# Minibinder variants against a Pectobacterium CdiI protein

The target is a CdiI immunity protein domain-containing protein from Pectobacterium.

Target sequence: MSMIDIGKEICVYLTFSSINNEVVEIENFIKIIVDESENIGVRKSAIDNLLSRCHPKWLGDYYIEGVTYQEWTNLISRFYCSLNKFKTKLKD

Starting binder sequence: NSDNEKSAEKAGSLAARFIARFSLEEARQILRRLLKLFEPRMIIRFAVRKAAKSREEAERGIEEVLKAGEKSGEKAIDALIEFLKKAAQ

Folding the sequences together gives this model.
Amino acid sequence: MSMIDIGKEICVYLTFSSINNEVVEIENFIKIIVDESENIGVRKSAIDNLLSRCHPKWLGDYYIEGVTYQEWTNLISRFYCSLNKFKTKLKD
Amino acid sequence: NSDNEKSAEKAGSLAARFIARFSLEEARQILRRLLKLFEPRMIIRFAVRKAAKSREEAERGIEEVLKAGEKSGEKAIDALIEFLKKAAQ
Repeated sequence: MSMIDIGKEICVYLTFSSINNEVVEIENFIKIIVDESENIGVRKSAIDNLLSRCHPKWLGDYYIEGVTYQEWTNLISRFYCSLNKFKTKLKD
Repeated sequence: NSDNEKSAEKAGSLAARFIARFSLEEARQILRRLLKLFEPRMIIRFAVRKAAKSREEAERGIEEVLKAGEKSGEKAIDALIEFLKKAAQ
């Protein structure tokens, strides 16, 4: 699954848990990250922001409807990995 | 692609399970976001199929919601909420 697809799934769960400010912020950063016309430093900073959210005391600390804690943390870990992979591609 | 379809199926299933627990305006906000994230016909089909108690009920429900959507996205959302709330009774 791509970084975008994993980010969408995270936003679905946050939406159903009424954590709407987090959804807006994640969507805004992804929009910046995938914008090829945007300054590469700005795109990397947006990736770093989302990486910092993939933390047990941030995204991991939300109560999420419809999934177990293990499923939620696995999804966050996959998002973390996909963000790092995408960031590596930006160095080219 | 198939990854987007899997996420949409999950979103539809969550809608079928949870939309009836929300106020009308909260349910509208949730469904507006889902229909922005995914193709609307996909969400409608997955949610109605998950909530319906028979194939006939599902097909009627999908047709009703899509027909409402010919007028506006908001009417499709309200029709979907109505179906999901009735199915949860």

All structures and effects on binding are computed rather than measured, with each verdict resting on how a structure prediction model rates the interface.

## 1. I30F

I30F is predicted to be damaging relative to the starting design, which remains the reference. In the binder's second helix, I30 rests against target T15 and F16. With phenylalanine there, the binder cannot be placed reliably, perhaps because a rigid ring fits this space poorly.

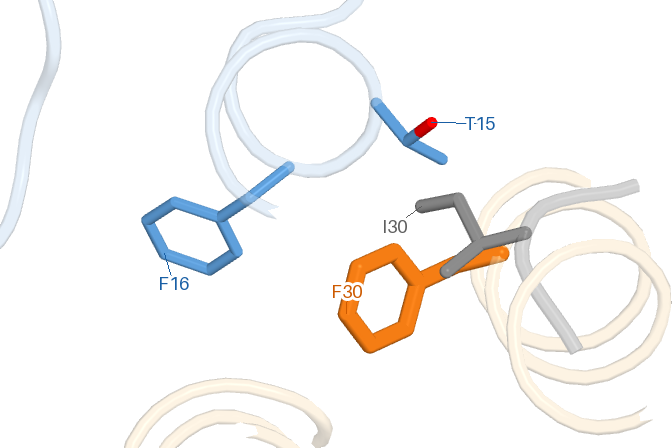
I30F beside target T15 and F16, with the old side chain in gray, the new one in orange and target residues in blue. Only one of the repeated predictions is pictured each time, with dashes for its possible hydrogen bonds; some don't hold up in repeat predictions, and the text doesn't count them.

## 2. L34W

The L34W variant is predicted to bind more weakly and is set aside. L34, one helical turn beyond I30, makes nonpolar contact with target V12 and F16. The variant yields no dependable binding geometry, and a plausible reading is that tryptophan is too bulky here.

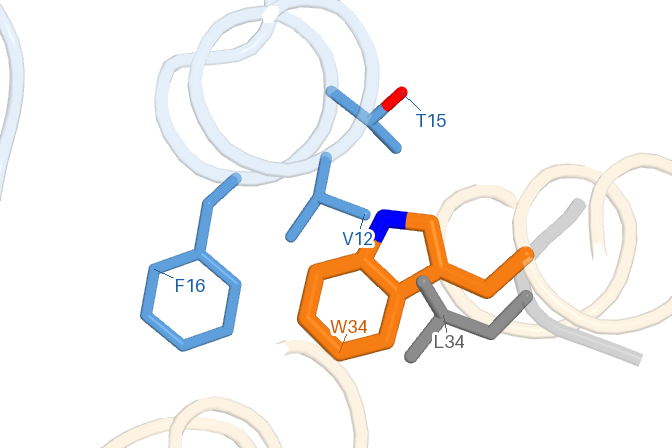
L34W with target V12, T15 and F16.

## 3. L34D

L34D is also predicted to be damaging, so leucine stays. The modelled complex is again too uncertain to show new contacts. Aspartate would bring a charge against target V12 and F16, where it would probably lose water without finding a polar partner.

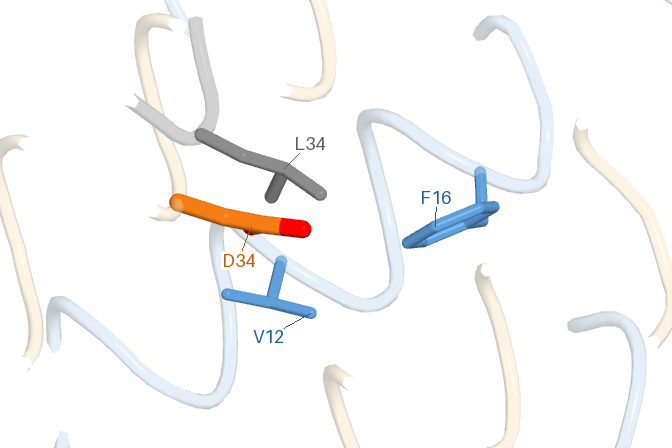
L34D with target V12 and F16.

## 4. F18H

F18H is predicted to be tolerated, and the reference is unchanged. F18, in the binder's first helix, touches target F16 and G66, whereas histidine forms no lasting contact. The phenylalanine's contacts therefore seem to contribute little.

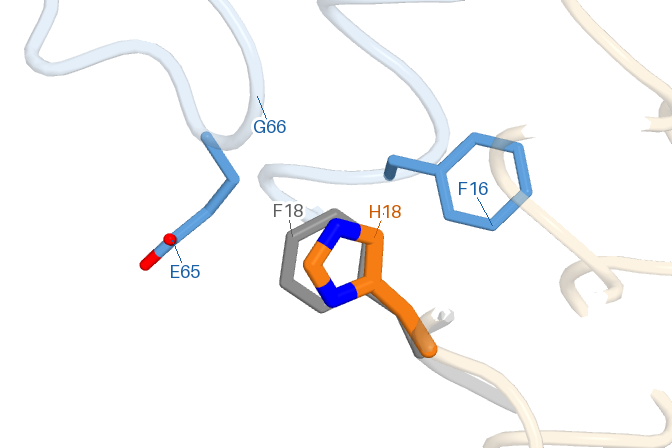
F18H near target F16, E65 and G66.

## 5. K36R

K36R is predicted to be advantageous, and this variant becomes the reference. Lysine at this second-helix position has no consistent partner, but arginine forms a salt bridge with target E27. Its longer reach and broad charged group may make the carboxylate easier to engage. Binder R33 also gains a hydrogen bond to target N20.

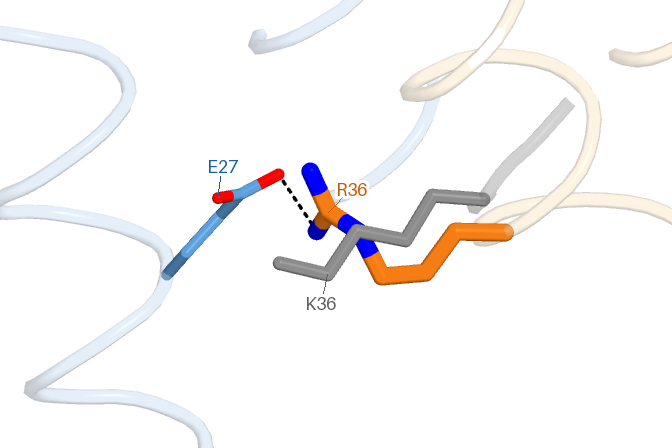
K36R and target E27.

## 6. F22N/I30Q

With F22N/I30Q, the design is predicted to bind more weakly, and neither mutation is kept. Binder loop residue F22 lies against target F16, a contact that asparagine gives up. Q30 still meets target T15 and F16 and adds a hydrogen bond to the T15 backbone. Reduced nonpolar cover around F16 may outweigh that bond, although the two mutations cannot be judged separately.

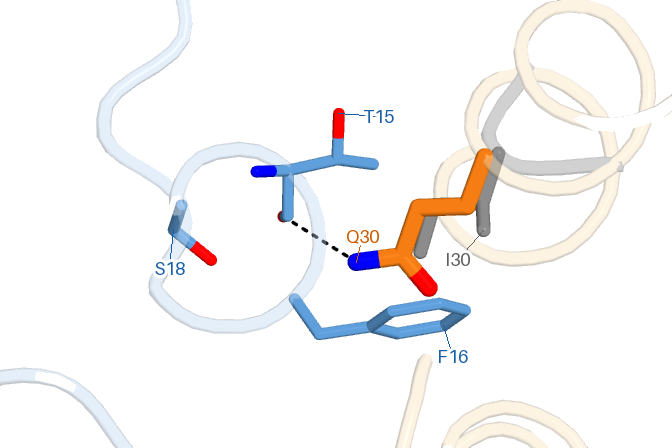
I30Q with target T15, F16 and S18.

## 7. K10L/R33K

The pair K10L/R33K is predicted to be damaging, so the reference stands. In the first helix, K10L trades a salt bridge with target E9 for nonpolar contact with target V12 and Y13. In the second, R33K keeps the hydrogen bond to target N20 and still touches T15, but loses the hydrogen bond to T15 and the contact with V23. Either mutation, or both, could be responsible.

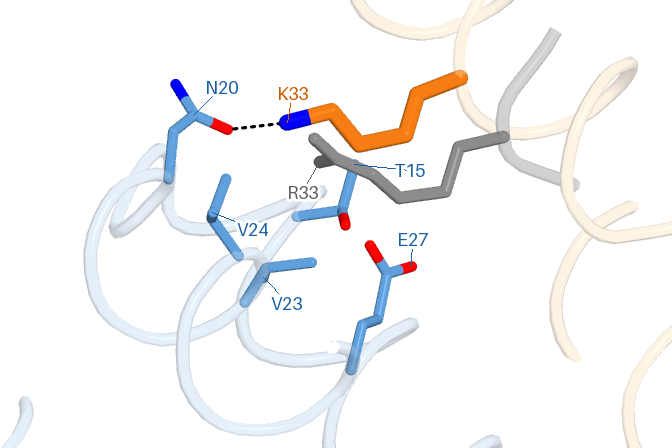
R33K among target T15, N20, V23, V24 and E27.

## 8. F22Y/R33K

The F22Y/R33K variant is predicted to bind much more weakly and is dropped. In the reference, binder F22 meets target F16, and binder R33 engages target T15, N20 and V23. The variant has no trustworthy placement, so contacts cannot explain the loss. Both variants containing R33K fare poorly, but neither tests it alone.

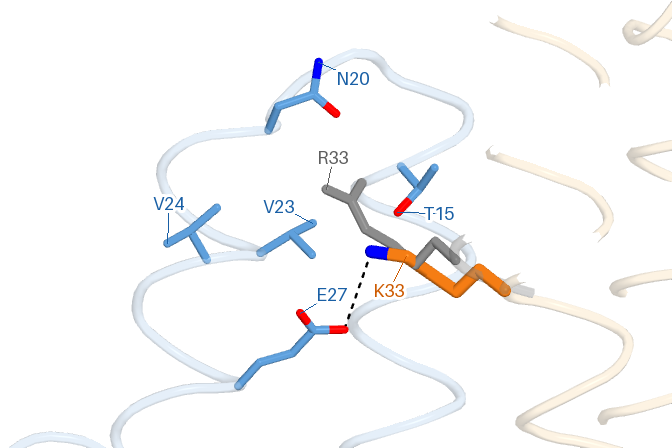
R33K with target T15, N20, V23, V24 and E27.

## 9. S7V

S7V is predicted to be strongly advantageous and joins K36R in the reference. Serine in the first helix only grazes target D5 and E9, while valine nestles against target M1, D5, K8 and E9. Charged residues have nonpolar carbons along their side chains, and a compact hydrophobic group probably makes better use of that surface than serine does.

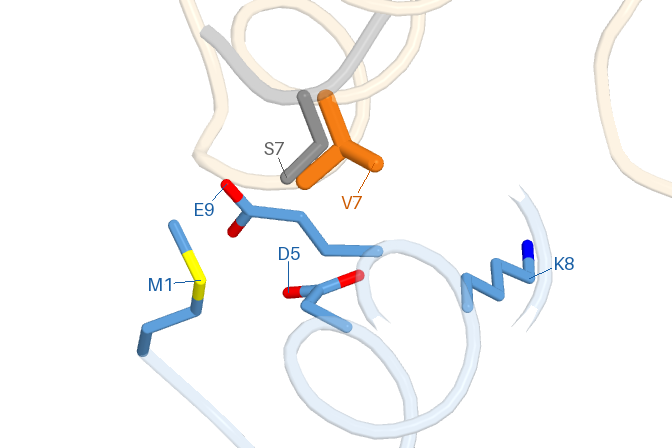
S7V with target M1, D5, K8 and E9.

## 10. R33T

R33T is predicted to be tolerated, but it is not carried forward. Threonine stays in touch with target T15 while giving up arginine's hydrogen bonds to T15 and N20 and its contact with V23. New contacts from binder L34 to target V12 and from binder L37 to target E27 may compensate.

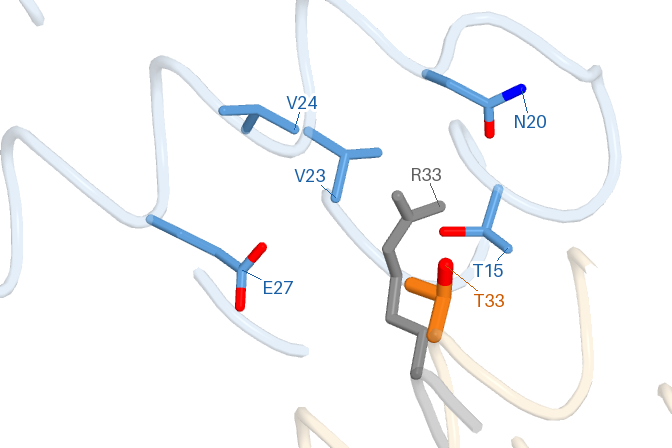
R33T near target T15, N20, V23, V24 and E27.

## 11. I30M

Predicted binding is essentially unchanged by I30M, and the reference keeps isoleucine. Both side chains lie against target T15 and F16. Taken with I30F, this suggests that the site accepts a flexible nonpolar chain more readily than an aromatic ring.

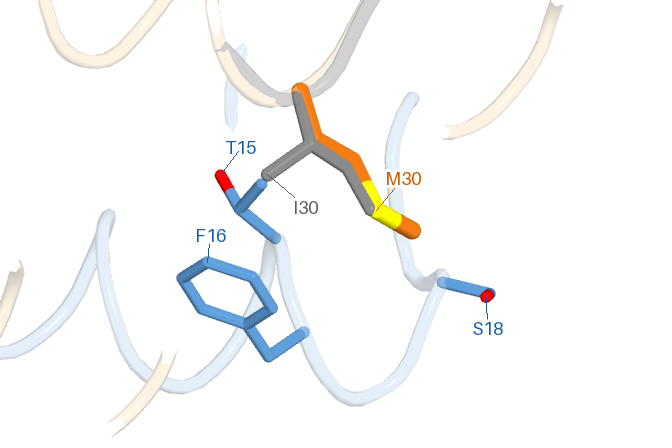
I30M with target T15, F16 and S18.

## 12. A15I

A15I is predicted to be severely damaging, so alanine stays. Either residue touches target F16 from the first helix. In the variant, however, binder R33 loses its hydrogen bonds to target T15 and N20, while binder L34 gains contact with target V12 and T15. R33T loses the same bonds without penalty, so a likelier cause is that the bulkier isoleucine disturbs how the helices settle around F16.

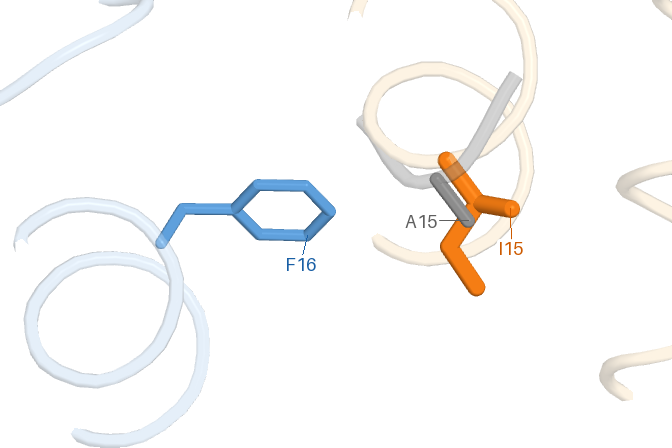
A15I beside target F16.

## 13. R33N/L35F

The R33N/L35F variant is predicted to bind more tightly and becomes the reference. The shorter, neutral N33 preserves the hydrogen bonds to target T15 and N20 but no longer reaches V23. Neither leucine nor phenylalanine at binder position 35 consistently meets the target. Binder L37 gains contact with target C11 and E27, while binder K10 and F18 lose their packing against target E9 and G66, respectively. A subtle reseating may help, but neither mutation can be credited alone.

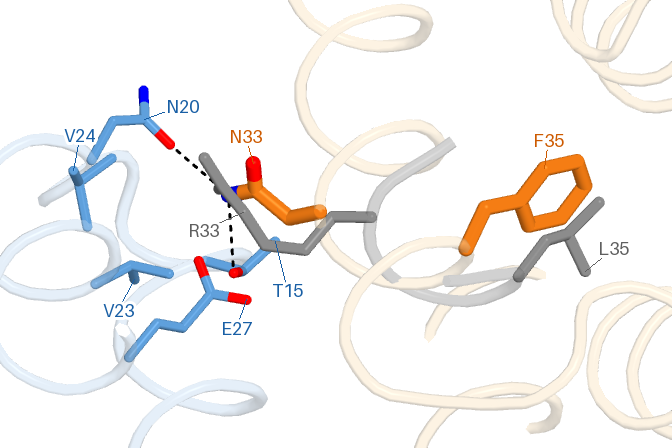
R33N/L35F with target T15, N20, V23, V24 and E27.

## 14. F38L

Weaker binding is predicted for F38L, which is not kept. F38, in the loop after the binder's second helix, covers target K8 and V12, which leucine scarcely reaches. Hydrogen bonds from binder N4 to target K8 and from binder N33 to target T15 also disappear. Added contacts by binder F18 and L34 apparently do not make up for these losses.

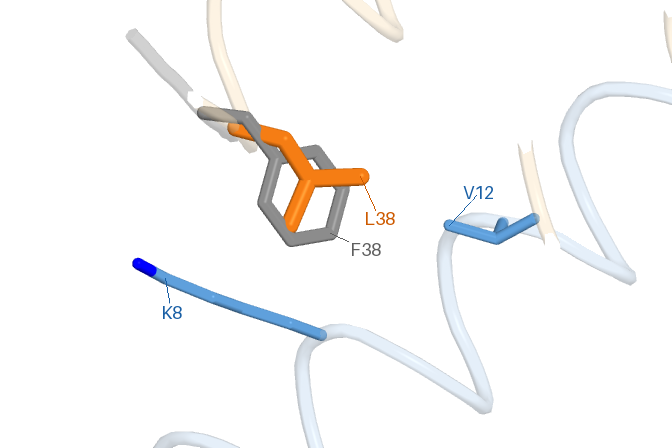
F38L with target K8 and V12.

## 15. N4R/V7R

N4R/V7R is predicted to be highly damaging, and the reference holds. R4 loses asparagine's hydrogen bond to target K8 and only brushes M1. R7 gives up valine's contact with target K8, keeps M1 and forms a salt bridge with E9, but sits near the like charge of target R78.

The binder also shifts: its D3 leaves target M1, and its K10 swaps target E9 for E71 and the G66 backbone. Long, positive side chains seem ill suited to this end of the helix, though each mutation's share is unknown.

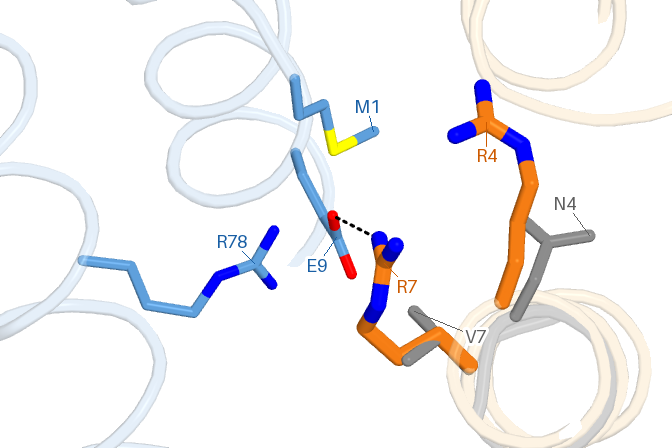
N4R/V7R with target M1, E9 and R78, showing the old binder overlaid on the new pose.

## 16. N33D

With N33D, the design is predicted to bind far more weakly, so asparagine is retained. Aspartate still touches target T15 but loses the hydrogen bonds to T15 and N20. Since threonine is tolerated without those bonds in an earlier reference, the negative charge is the likelier problem, possibly through partial burial or proximity to target E27.

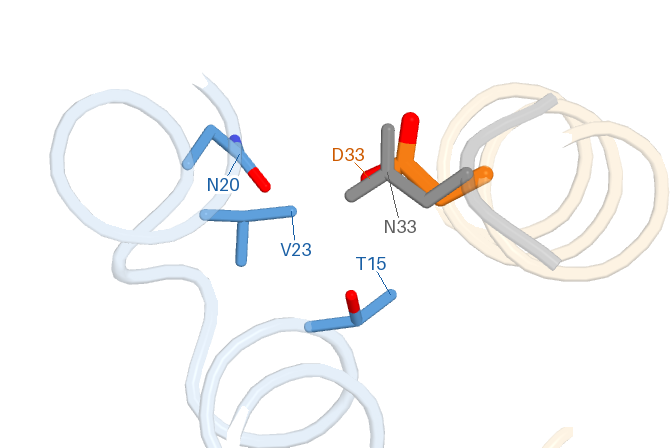
N33D with target T15, N20 and V23.

## 17. N4Y

N4Y is predicted to be tolerated and leaves the reference as it is. Tyrosine leans against target K8 instead of hydrogen bonding to it, while binder V7 loses contact with that lysine and binder A15 with target F16. The gains and losses appear to balance.

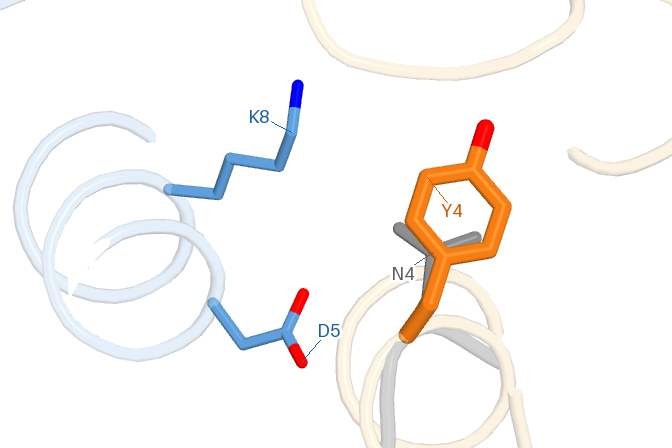
N4Y near target D5 and K8.

## The best design and what the predictions favor

The best design is variant 13, which carries S7V/R33N/L35F/K36R. Its interface is modelled with confidence, and it is predicted to bind much more tightly than the starting design.

Final binder sequence: NSDNEKVAEKAGSLAARFIARFSLEEARQILRNLFRLFEPRMIIRFAVRKAAKSREEAERGIEEVLKAGEKSGEKAIDALIEFLKKAAQ

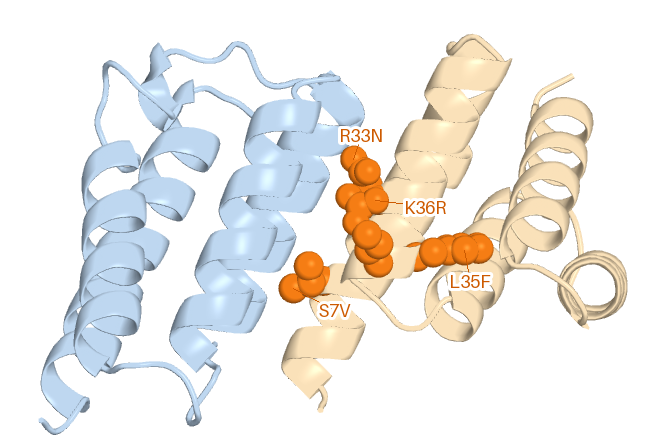
The whole final complex, with the target in pale blue, the binder in pale orange and side chains that differ from the start as orange spheres.

The predictions favor a closely fitted nonpolar surface over target V12, Y13, T15 and F16, supplied by binder A11, L14, A15, F22, I30, L34 and F38. Size appears to matter: alanine is preferred at 15, isoleucine or methionine at 30, leucine at 34 and phenylalanine at 38. Valine at binder position 7, against target M1, K8 and E9, gives the largest predicted gain.

Around this core, the predictions favor arginine at binder position 36 to pair with target E27. Near target T15 and N20, they favor asparagine at binder position 33, tested only alongside F35, with arginine and threonine also workable. Binder positions 4 and 18 allow some variation.

The predictions argue against extra bulk at binder position 15, aromatic rings at 30 or 34, and negative charge at 33 or 34. On the less direct evidence of paired mutations, they also disfavor F22N/I30Q, N4R/V7R and the combinations containing R33K.